# Side-chain changes in a minibinder against a carrier domain-containing protein

Our target was a carrier domain-containing protein from Janthinobacterium: MNLFEQCLVDLLADLTNAERGAISLTTTLDQQGVDSFVALRLARAIHDRTGIELELETLFDYPSVRQLAQHLQARAAQTAGAV

The minibinder started out as: SGQTRREYERFERFVRGVQEGRYTAEEQREILKELLEDSEDELLRVILSQSIKLLEKYLRLREEGAPREAQETYRNAHLNLIEKSSEHSAELMQ

The two are predicted to dock like this:
């Protein structure tokens, strides 16, 4: 489990009041209790932790923890390469 | 809290109007833009901005003739955001 996956699992566990072990990497966020309001809170928490700003629309393109973490990792690599 | 409360109350009235079927998607977009222009509360501005972006995605997909399921995804996401935010307005003002 990579650093972005670990971050997302921690944040989702907190936001949905679930155990970290109950967070699935592969099922969709809406199946794990994430409605648009929780998604907004997640996006804000991700920005606080990583500096990466996410639109809610992005969560529909990357609707699982694994997919979203891969997207965030790609975003972070692009920022580091662009300097 | 007086101006922040008034901003959230105006937002809540709009959401009730949406739920009652009073506004087209285009009208919702325009009302949301007006609410955003008038809003000073930072969290409410984020809610309004994200709701507008979801609604505009729906409108673009509809104009492009995208599959109905894709259109409904963004229309429902927009509606879910404003409805849930309205339900939790007291918590959001904290």
């Amino acid at each position: 489990m990579n650093l972005f996956e670990q971050c997302l699992v921690d944040l989702l566990a907190d936001l949905t009041n679930a155990e970290r072990g109950a967070i699935s990497l592969t099922t969709t966020l809406d199946q794990q209790g994430v409605d648009s309001f929780v998604a907004l809170r997640l996006a804000r928490a991700i920005h606080d932790r990583t500096g990466i700003e996410l639109e809610l629309e992005t969560l529909f393109d990357y609707p699982s923890v694994r997919q979203l973490a891969q997207h965030l990792q790609a975003r972070a690599a692009q920022t580091a390469g662009a300097v | 809290s007086g101006q922040t409360r008034r901003e959230y109350e105006r937002f809540e009235r709009f959401v009730r109007g949406v739920q009652e079927g009073r506004y087209t998607a285009e009208e919702q977009r325009e009302i949301l833009k007006e609410l955003l222009e008038d809003s000073e509360d930072e969290l409410l501005r984020v809610i309004l901005s994200q709701s507008i972006k979801l609604l505009e995605k729906y409108l673009r997909l509809r104009e492009e003739g995208a599959p109905r399921e894709a259109q409904e995804t963004y229309r429902n996401a927009h509606l879910n955001l404003i409805e849930k935010s309205s339900e939790h307005s007291a918590e959001l003002m904290q």

Every structure and binding effect described here was predicted, and none was measured.

## Isoleucine in place of Lys53

Let's begin on the binder's helix 3, where Lys53 lay against the target's Glu55 and formed a salt bridge with it. Of the two, this mutant and our starting baseline, the better predicted binder was the baseline. Isoleucine only grazed the target's Glu55 and Glu57, probably because an uncharged side chain had little to offer those acids.

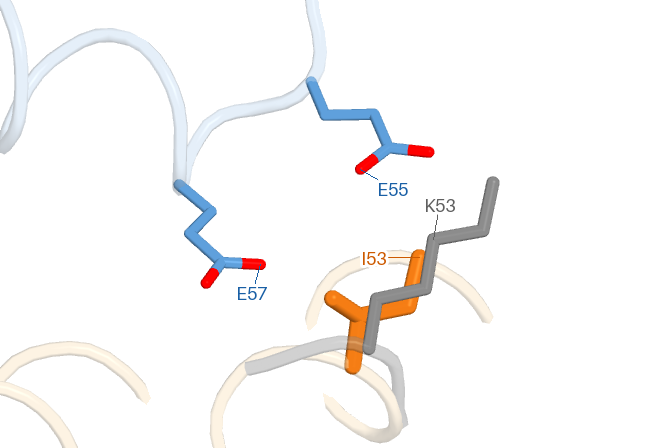
Isoleucine (orange) in place of Lys53 (gray), with the target's Glu55 and Glu57 (blue). The close-ups each come from a single predicted structure, whose polar contacts are dashed; the text goes by what most predictions agree on, which may be fewer bonds.

## Aspartate in place of Val46

On the same helix, Val46 hardly reached the target's Leu40 and Arg44. With this change, the baseline was predicted to be outperformed, so the mutant took over. Asp46 made a salt bridge with the target's Arg44, which likely turned a nearly idle position into a useful one. Nearby, the binder's Gln50 traded its hydrogen bond to the target's Glu55 for one to the backbone of target Leu54.

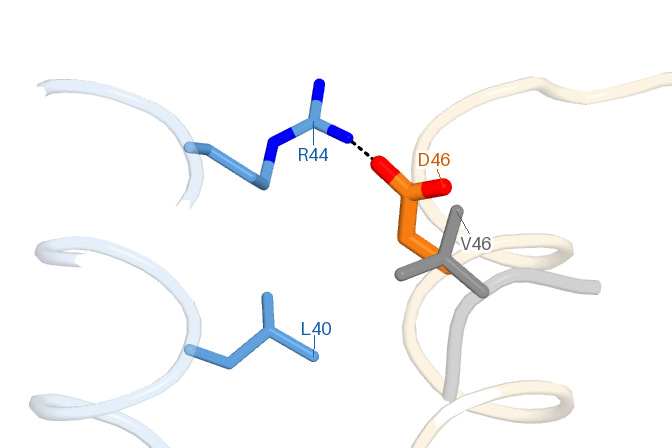
Aspartate in place of Val46, with the target's Leu40 and Arg44.

## Glutamate in place of Leu43

One helical turn away, Leu43 rested against that same target arginine. After this change, predicted affinity was lower, and leucine stayed. Notice that Glu43 did form a salt bridge with the target's Arg44. With the binder's Asp46 already there, another acid may have been worth less than the nonpolar packing it replaced.

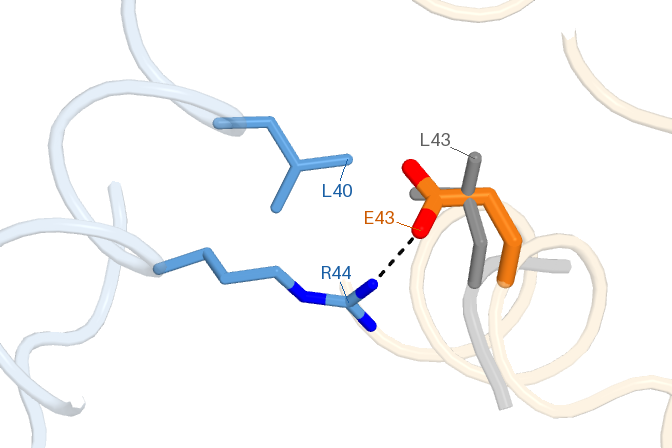
Glutamate in place of Leu43, with the target's Leu40 and Arg44.

## Histidine in place of Lys57, glutamate in place of Ala77, phenylalanine in place of Leu81

Lys57 paired with the target's Glu57. Over on helix 4, Ala77 made a backbone hydrogen bond to target Ser36 and touched target Phe60, while Leu81 met the target's Ser36, Phe37 and Leu40.

This mutant was expected to bind far less avidly than the baseline and was dropped. His57 and Glu77 held no lasting contacts, and Phe81 lost the target's Phe37. A broken salt bridge, an acid beside an aromatic ring and added bulk could each have contributed.

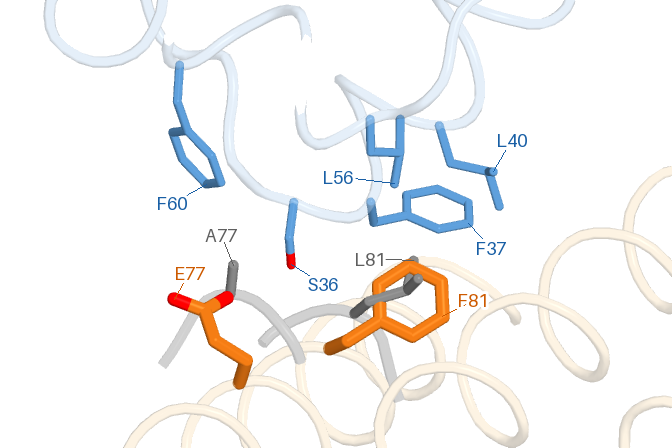
Phenylalanine in place of Leu81 and glutamate in place of Ala77, with the target's Ser36, Phe37, Leu40 and Phe60.

## Glutamine in place of Leu43, serine in place of Asn80, leucine in place of Ser85

Here Leu43 touched the target's Arg44, Asn80 hydrogen-bonded to its Ser36, and Ser85 leaned on its Phe37. For these changes, predicted binding was far lower, and the baseline stood. Gln43 and Leu85 never settled against the target, and Ser80 merely brushed its Asp35 and Ser36. The loss may have been spread across all three sites.

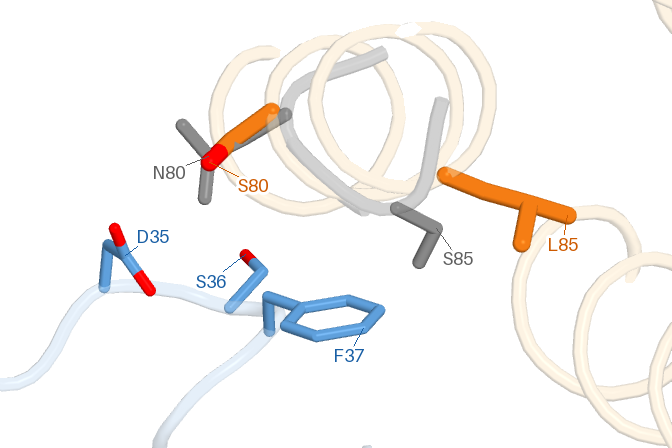
Serine in place of Asn80 and leucine in place of Ser85, with the target's Asp35, Ser36 and Phe37.

## Asparagine in place of Gln50, phenylalanine in place of Leu81, glutamate in place of Leu92

Gln50 hydrogen-bonded to the target's backbone at Leu54 and Leu56. The binder's Leu81 sat against target Ser36, Phe37 and Leu40, while its Leu92 had no consistent partner.

Of mutant and baseline, the baseline was by far the better predicted binder, and it stayed. The mutant could not be placed reliably on the target, so we had no contacts to explain the result.

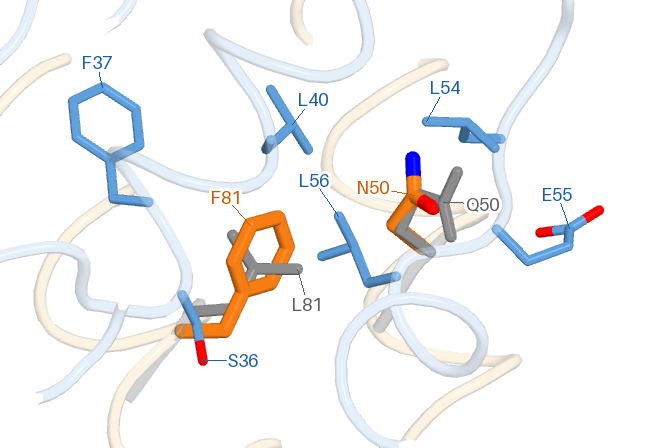
Phenylalanine in place of Leu81 and asparagine in place of Gln50, overlaid on the earlier pose, with the target's Ser36, Phe37, Leu40 and Leu56.

## Phenylalanine in place of Leu43

Now back to Leu43 and its contact with the target's Arg44. Once phenylalanine went in, the mutant was predicted to outperform the baseline, and replaced it. The ring kept the target's Arg44 and also reached its Phe37 and Leu40. That wider nonpolar coverage probably outweighed the contacts that the binder's Gln50 gave up with target Leu40 and Leu54.

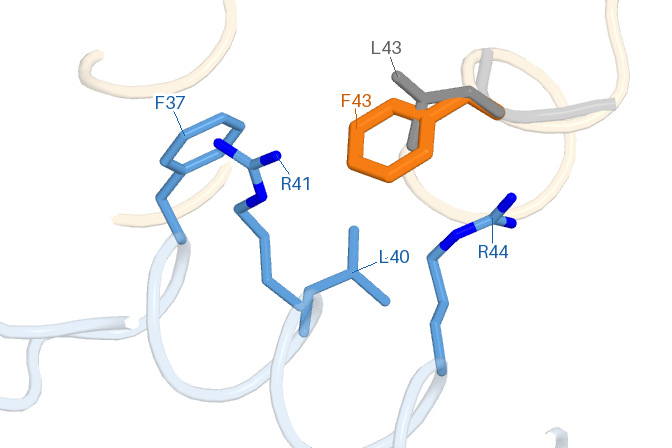
Phenylalanine in place of Leu43, with the target's Phe37, Leu40, Arg41 and Arg44.

## Aspartate in place of Gln50

By this point, Gln50 lay against the target's Leu56 and hydrogen-bonded to its backbone. After the change, computed affinity was much lower, so glutamine remained. Asp50 still touched that leucine but lost the hydrogen bond. Being shorter and unable to donate such bonds, aspartate probably fitted poorly, and the target's Glu55 may have repelled it.

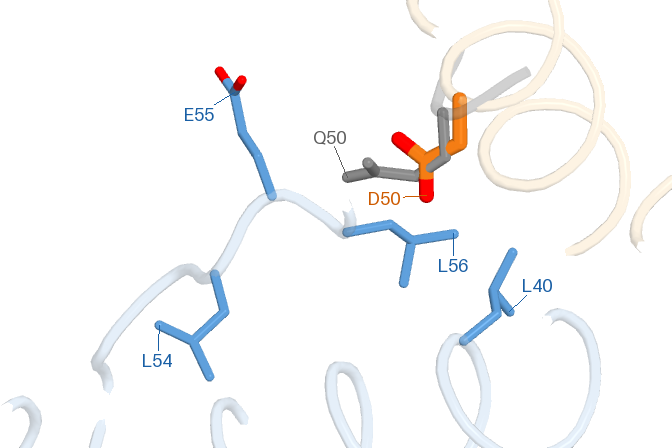
Aspartate in place of Gln50, with the target's Leu40, Leu54, Glu55 and Leu56.

## Leucine in place of Thr73, glutamine in place of Ala77, serine in place of Asn80

Along helix 4, Thr73 and Ala77 met the target's Phe60, and Ala77 and Asn80 hydrogen-bonded to its Ser36. This mutant was expected to bind much less avidly than the baseline and went no further.

Gln77 and Ser80 still bonded to that serine, but the binder's Leu73 and Tyr74 came away from the target's Phe60. Perhaps the larger glutamine pushed the surfaces apart, though it was never tested alone.

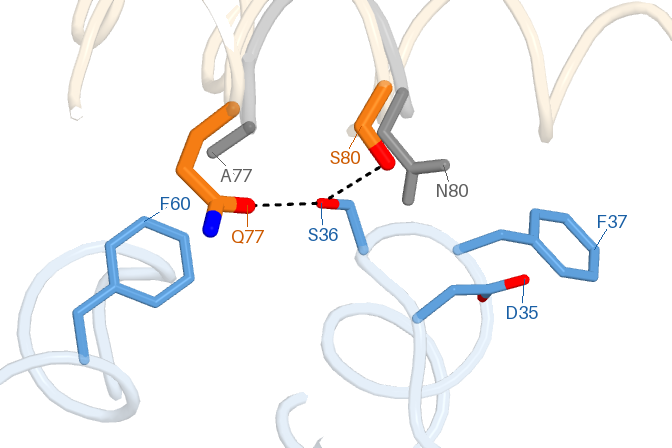
Serine in place of Asn80 and glutamine in place of Ala77, with the target's Asp35, Ser36 and Phe60.

## Tryptophan in place of Phe43, histidine in place of Ile47, phenylalanine in place of Thr73

Phe43 covered the target's Phe37, Leu40 and Arg44, while the binder's Ile47 touched target Leu40 and its Thr73 touched target Phe60. For this combination, predicted binding was higher, and all three changes entered the baseline.

Trp43 only skimmed the target's Phe37, but His47 lay against both that ring and target Leu40, and Phe73 met target Phe60. The binder's Asn80 gained a hydrogen bond to target Asp35, while its Gln50 left target Leu56. Ring-to-ring packing may have helped, but we could not credit any single change.

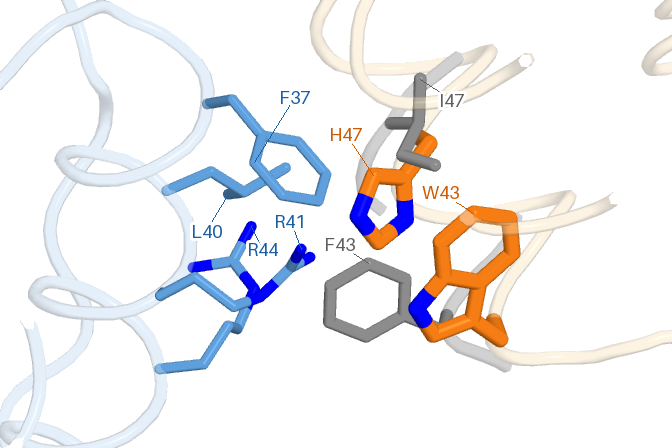
Tryptophan in place of Phe43 and histidine in place of Ile47, with the target's Phe37, Leu40 and Arg44.

## Histidine in place of Asn80

Asn80 now hydrogen-bonded to the target's Asp35 and Ser36. Between this mutant and the baseline, the prediction favored the baseline, which stayed. His80 scarcely reached that serine, and the binder's Lys84 lost its salt bridge to target Asp35. The ring probably could not reproduce the small amide's bonding geometry.

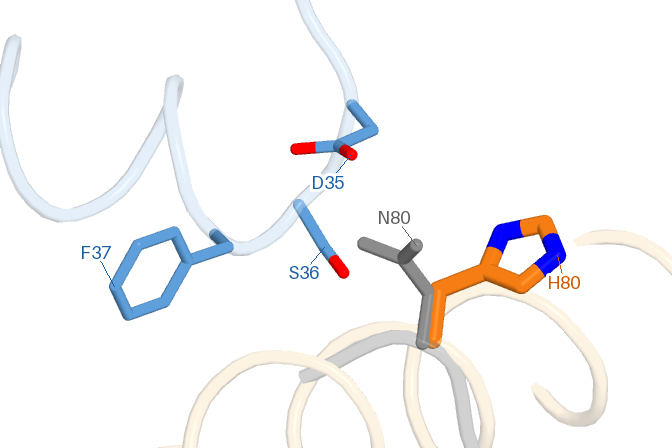
Histidine in place of Asn80, with the target's Asp35, Ser36 and Phe37.

## Glutamine in place of Arg60

On helix 3, the binder's Arg60 made only glancing contact with the target's Glu57. With glutamine there, the baseline was roughly matched in predicted binding, and the change was not kept. Gln60 found no regular partner, and there had apparently been little to lose.

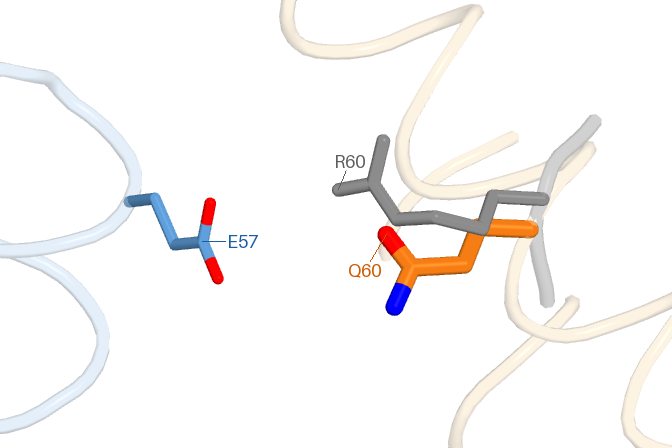
Glutamine in place of Arg60, with the target's Glu57.

## Tyrosine in place of Trp43, tyrosine in place of Leu81, asparagine in place of Ser85

Trp43 and Ser85 just brushed the target's Phe37. Leu81 pressed against that ring and target Ser36, with a backbone hydrogen bond to the serine. After these changes, predicted affinity was far lower, and the baseline held.

No dependable arrangement of the complex emerged. As in the earlier mutants with a ring at position 81, crowding was possible but unproven.

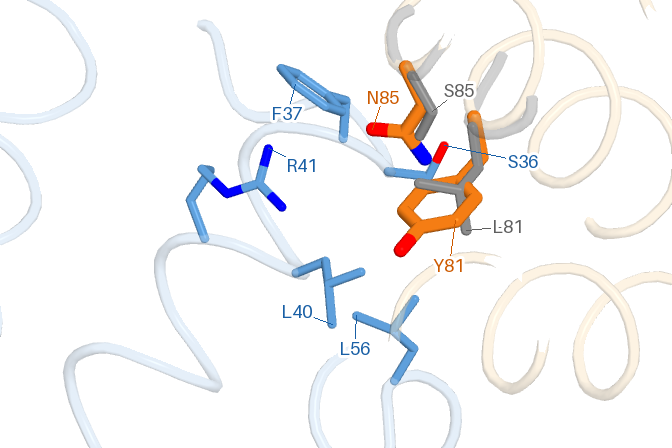
Tyrosine in place of Leu81 and asparagine in place of Ser85, overlaid on the earlier pose, with the target's Ser36, Phe37 and Leu40.

## Leucine in place of Phe73, serine in place of Ala77, methionine in place of Lys84

Phe73 and Ala77 shared the target's Phe60, with Ala77 also bonding to target Ser36. Lys84 paired with the target's Asp35 and lay along its Phe37. The mutant was expected to bind far less avidly than the baseline and was set aside. Its position on the target was too uncertain to read, so the missing positive charge was only one possible cause.

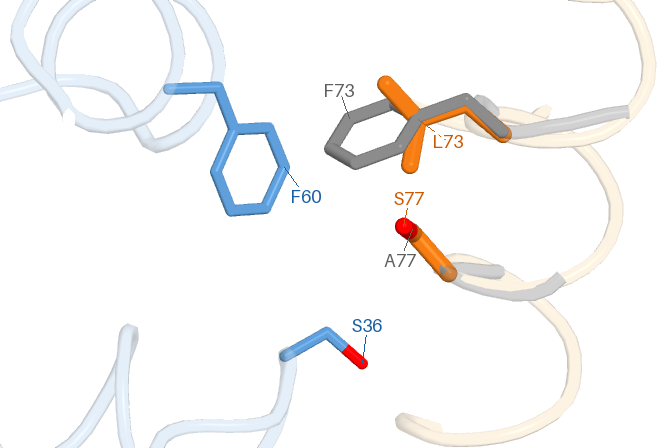
Leucine in place of Phe73 and serine in place of Ala77, overlaid on the earlier pose, with the target's Ser36 and Phe60.

## Phenylalanine in place of His47, arginine in place of Lys53, tyrosine in place of His88

Both histidines touched the target's Phe37, His47 also met target Leu40, and Lys53 paired with target Glu55. For this set, modelled binding was much lower, and none of it was kept.

Arg53 and Tyr88 preserved their predecessors' contacts, while Phe47 kept the target's Leu40 but lost its Phe37. That modest difference did not readily explain so large a drop.

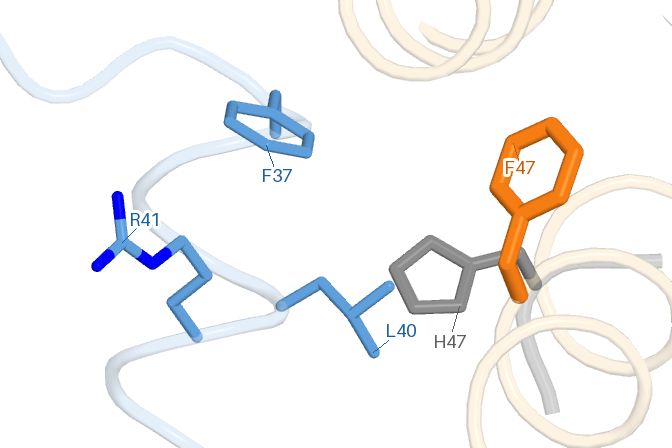
Phenylalanine in place of His47, with the target's Phe37, Leu40 and Arg41.

## Phenylalanine in place of Asp46

Recall that Asp46 formed a salt bridge with the target's Arg44. Of the two designs, the baseline was much the stronger predicted binder, so aspartate stayed. Phe46 did settle against the target's Leu40 and Arg44, but that packing apparently could not replace the charge pair.

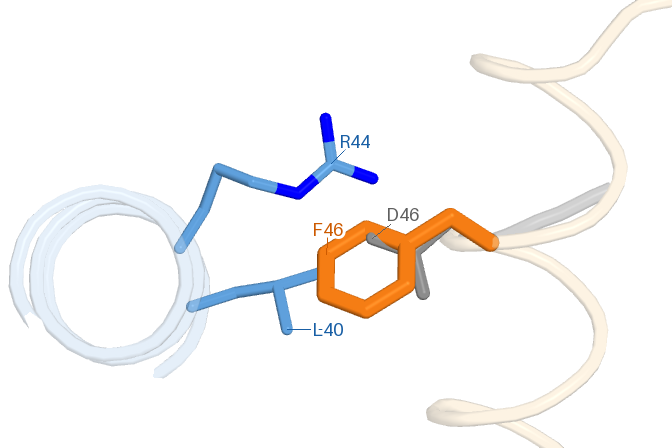
Phenylalanine in place of Asp46, with the target's Leu40 and Arg44.

## Leucine in place of Trp43

Trp43 had only a light touch on the target's Phe37. With leucine restored, the mutant was predicted to bind about as well as the baseline, which was retained. Leu43 made no sustained contact. Position 43 seemed to matter less now, perhaps because the binder's His47 covered the target's Phe37 and Leu40.

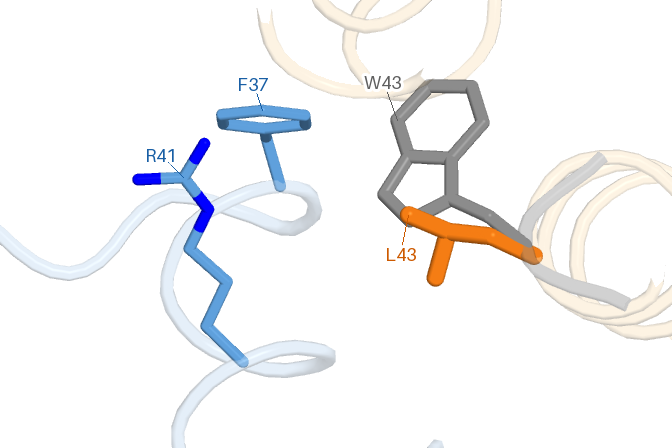
Leucine in place of Trp43, with the target's Phe37 and Arg41.

## The changes carried forward

So where did we end up? The best design carried tryptophan in place of Leu43, aspartate in place of Val46, histidine in place of Ile47 and phenylalanine in place of Thr73. It was predicted to bind far better than the start, with a confidently modelled interface.

Its sequence was: SGQTRREYERFERFVRGVQEGRYTAEEQREILKELLEDSEDEWLRDHLSQSIKLLEKYLRLREEGAPREAQEFYRNAHLNLIEKSSEHSAELMQ

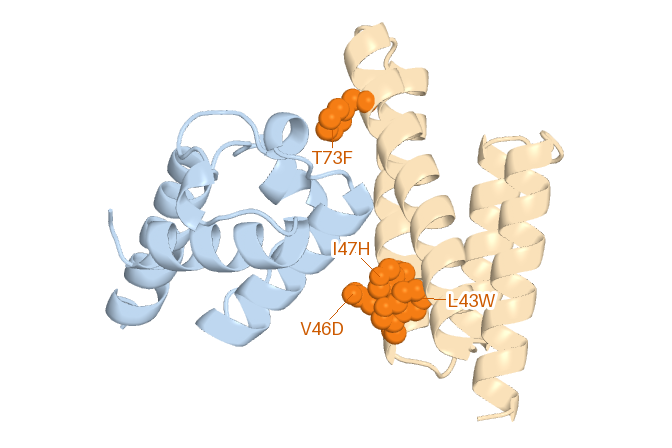
The whole final complex, with the target pale blue, the binder pale orange and side chains differing from the start as orange spheres.

What should you take away? The predictions favored a binder that answered the target's charges, with Asp46 facing target Arg44 and Lys53 facing target Glu55. Lys57 and Lys84 made similar pairs with the target's Glu57 and Asp35, though neither was changed alone. The predictions also favored hydrogen-bonding amides at the binder's Gln50 and Asn80.

For packing, the favored design set His47, Leu81 and His88 around the target's Phe37, its own Leu54 against the target's Leu56, and Phe73, Tyr74 and the small Ala77 against the target's Phe60. Position 43 accepted several hydrophobic side chains.

The predictions argued against trading the charges at binder positions 46 and 53 for nonpolar groups, against acids at 43 or 50, and against histidine at 80. Larger residues at 77 and rings at 81 appeared only in mutants with far weaker predicted binding, but always alongside other changes, so treat those as risks rather than established causes.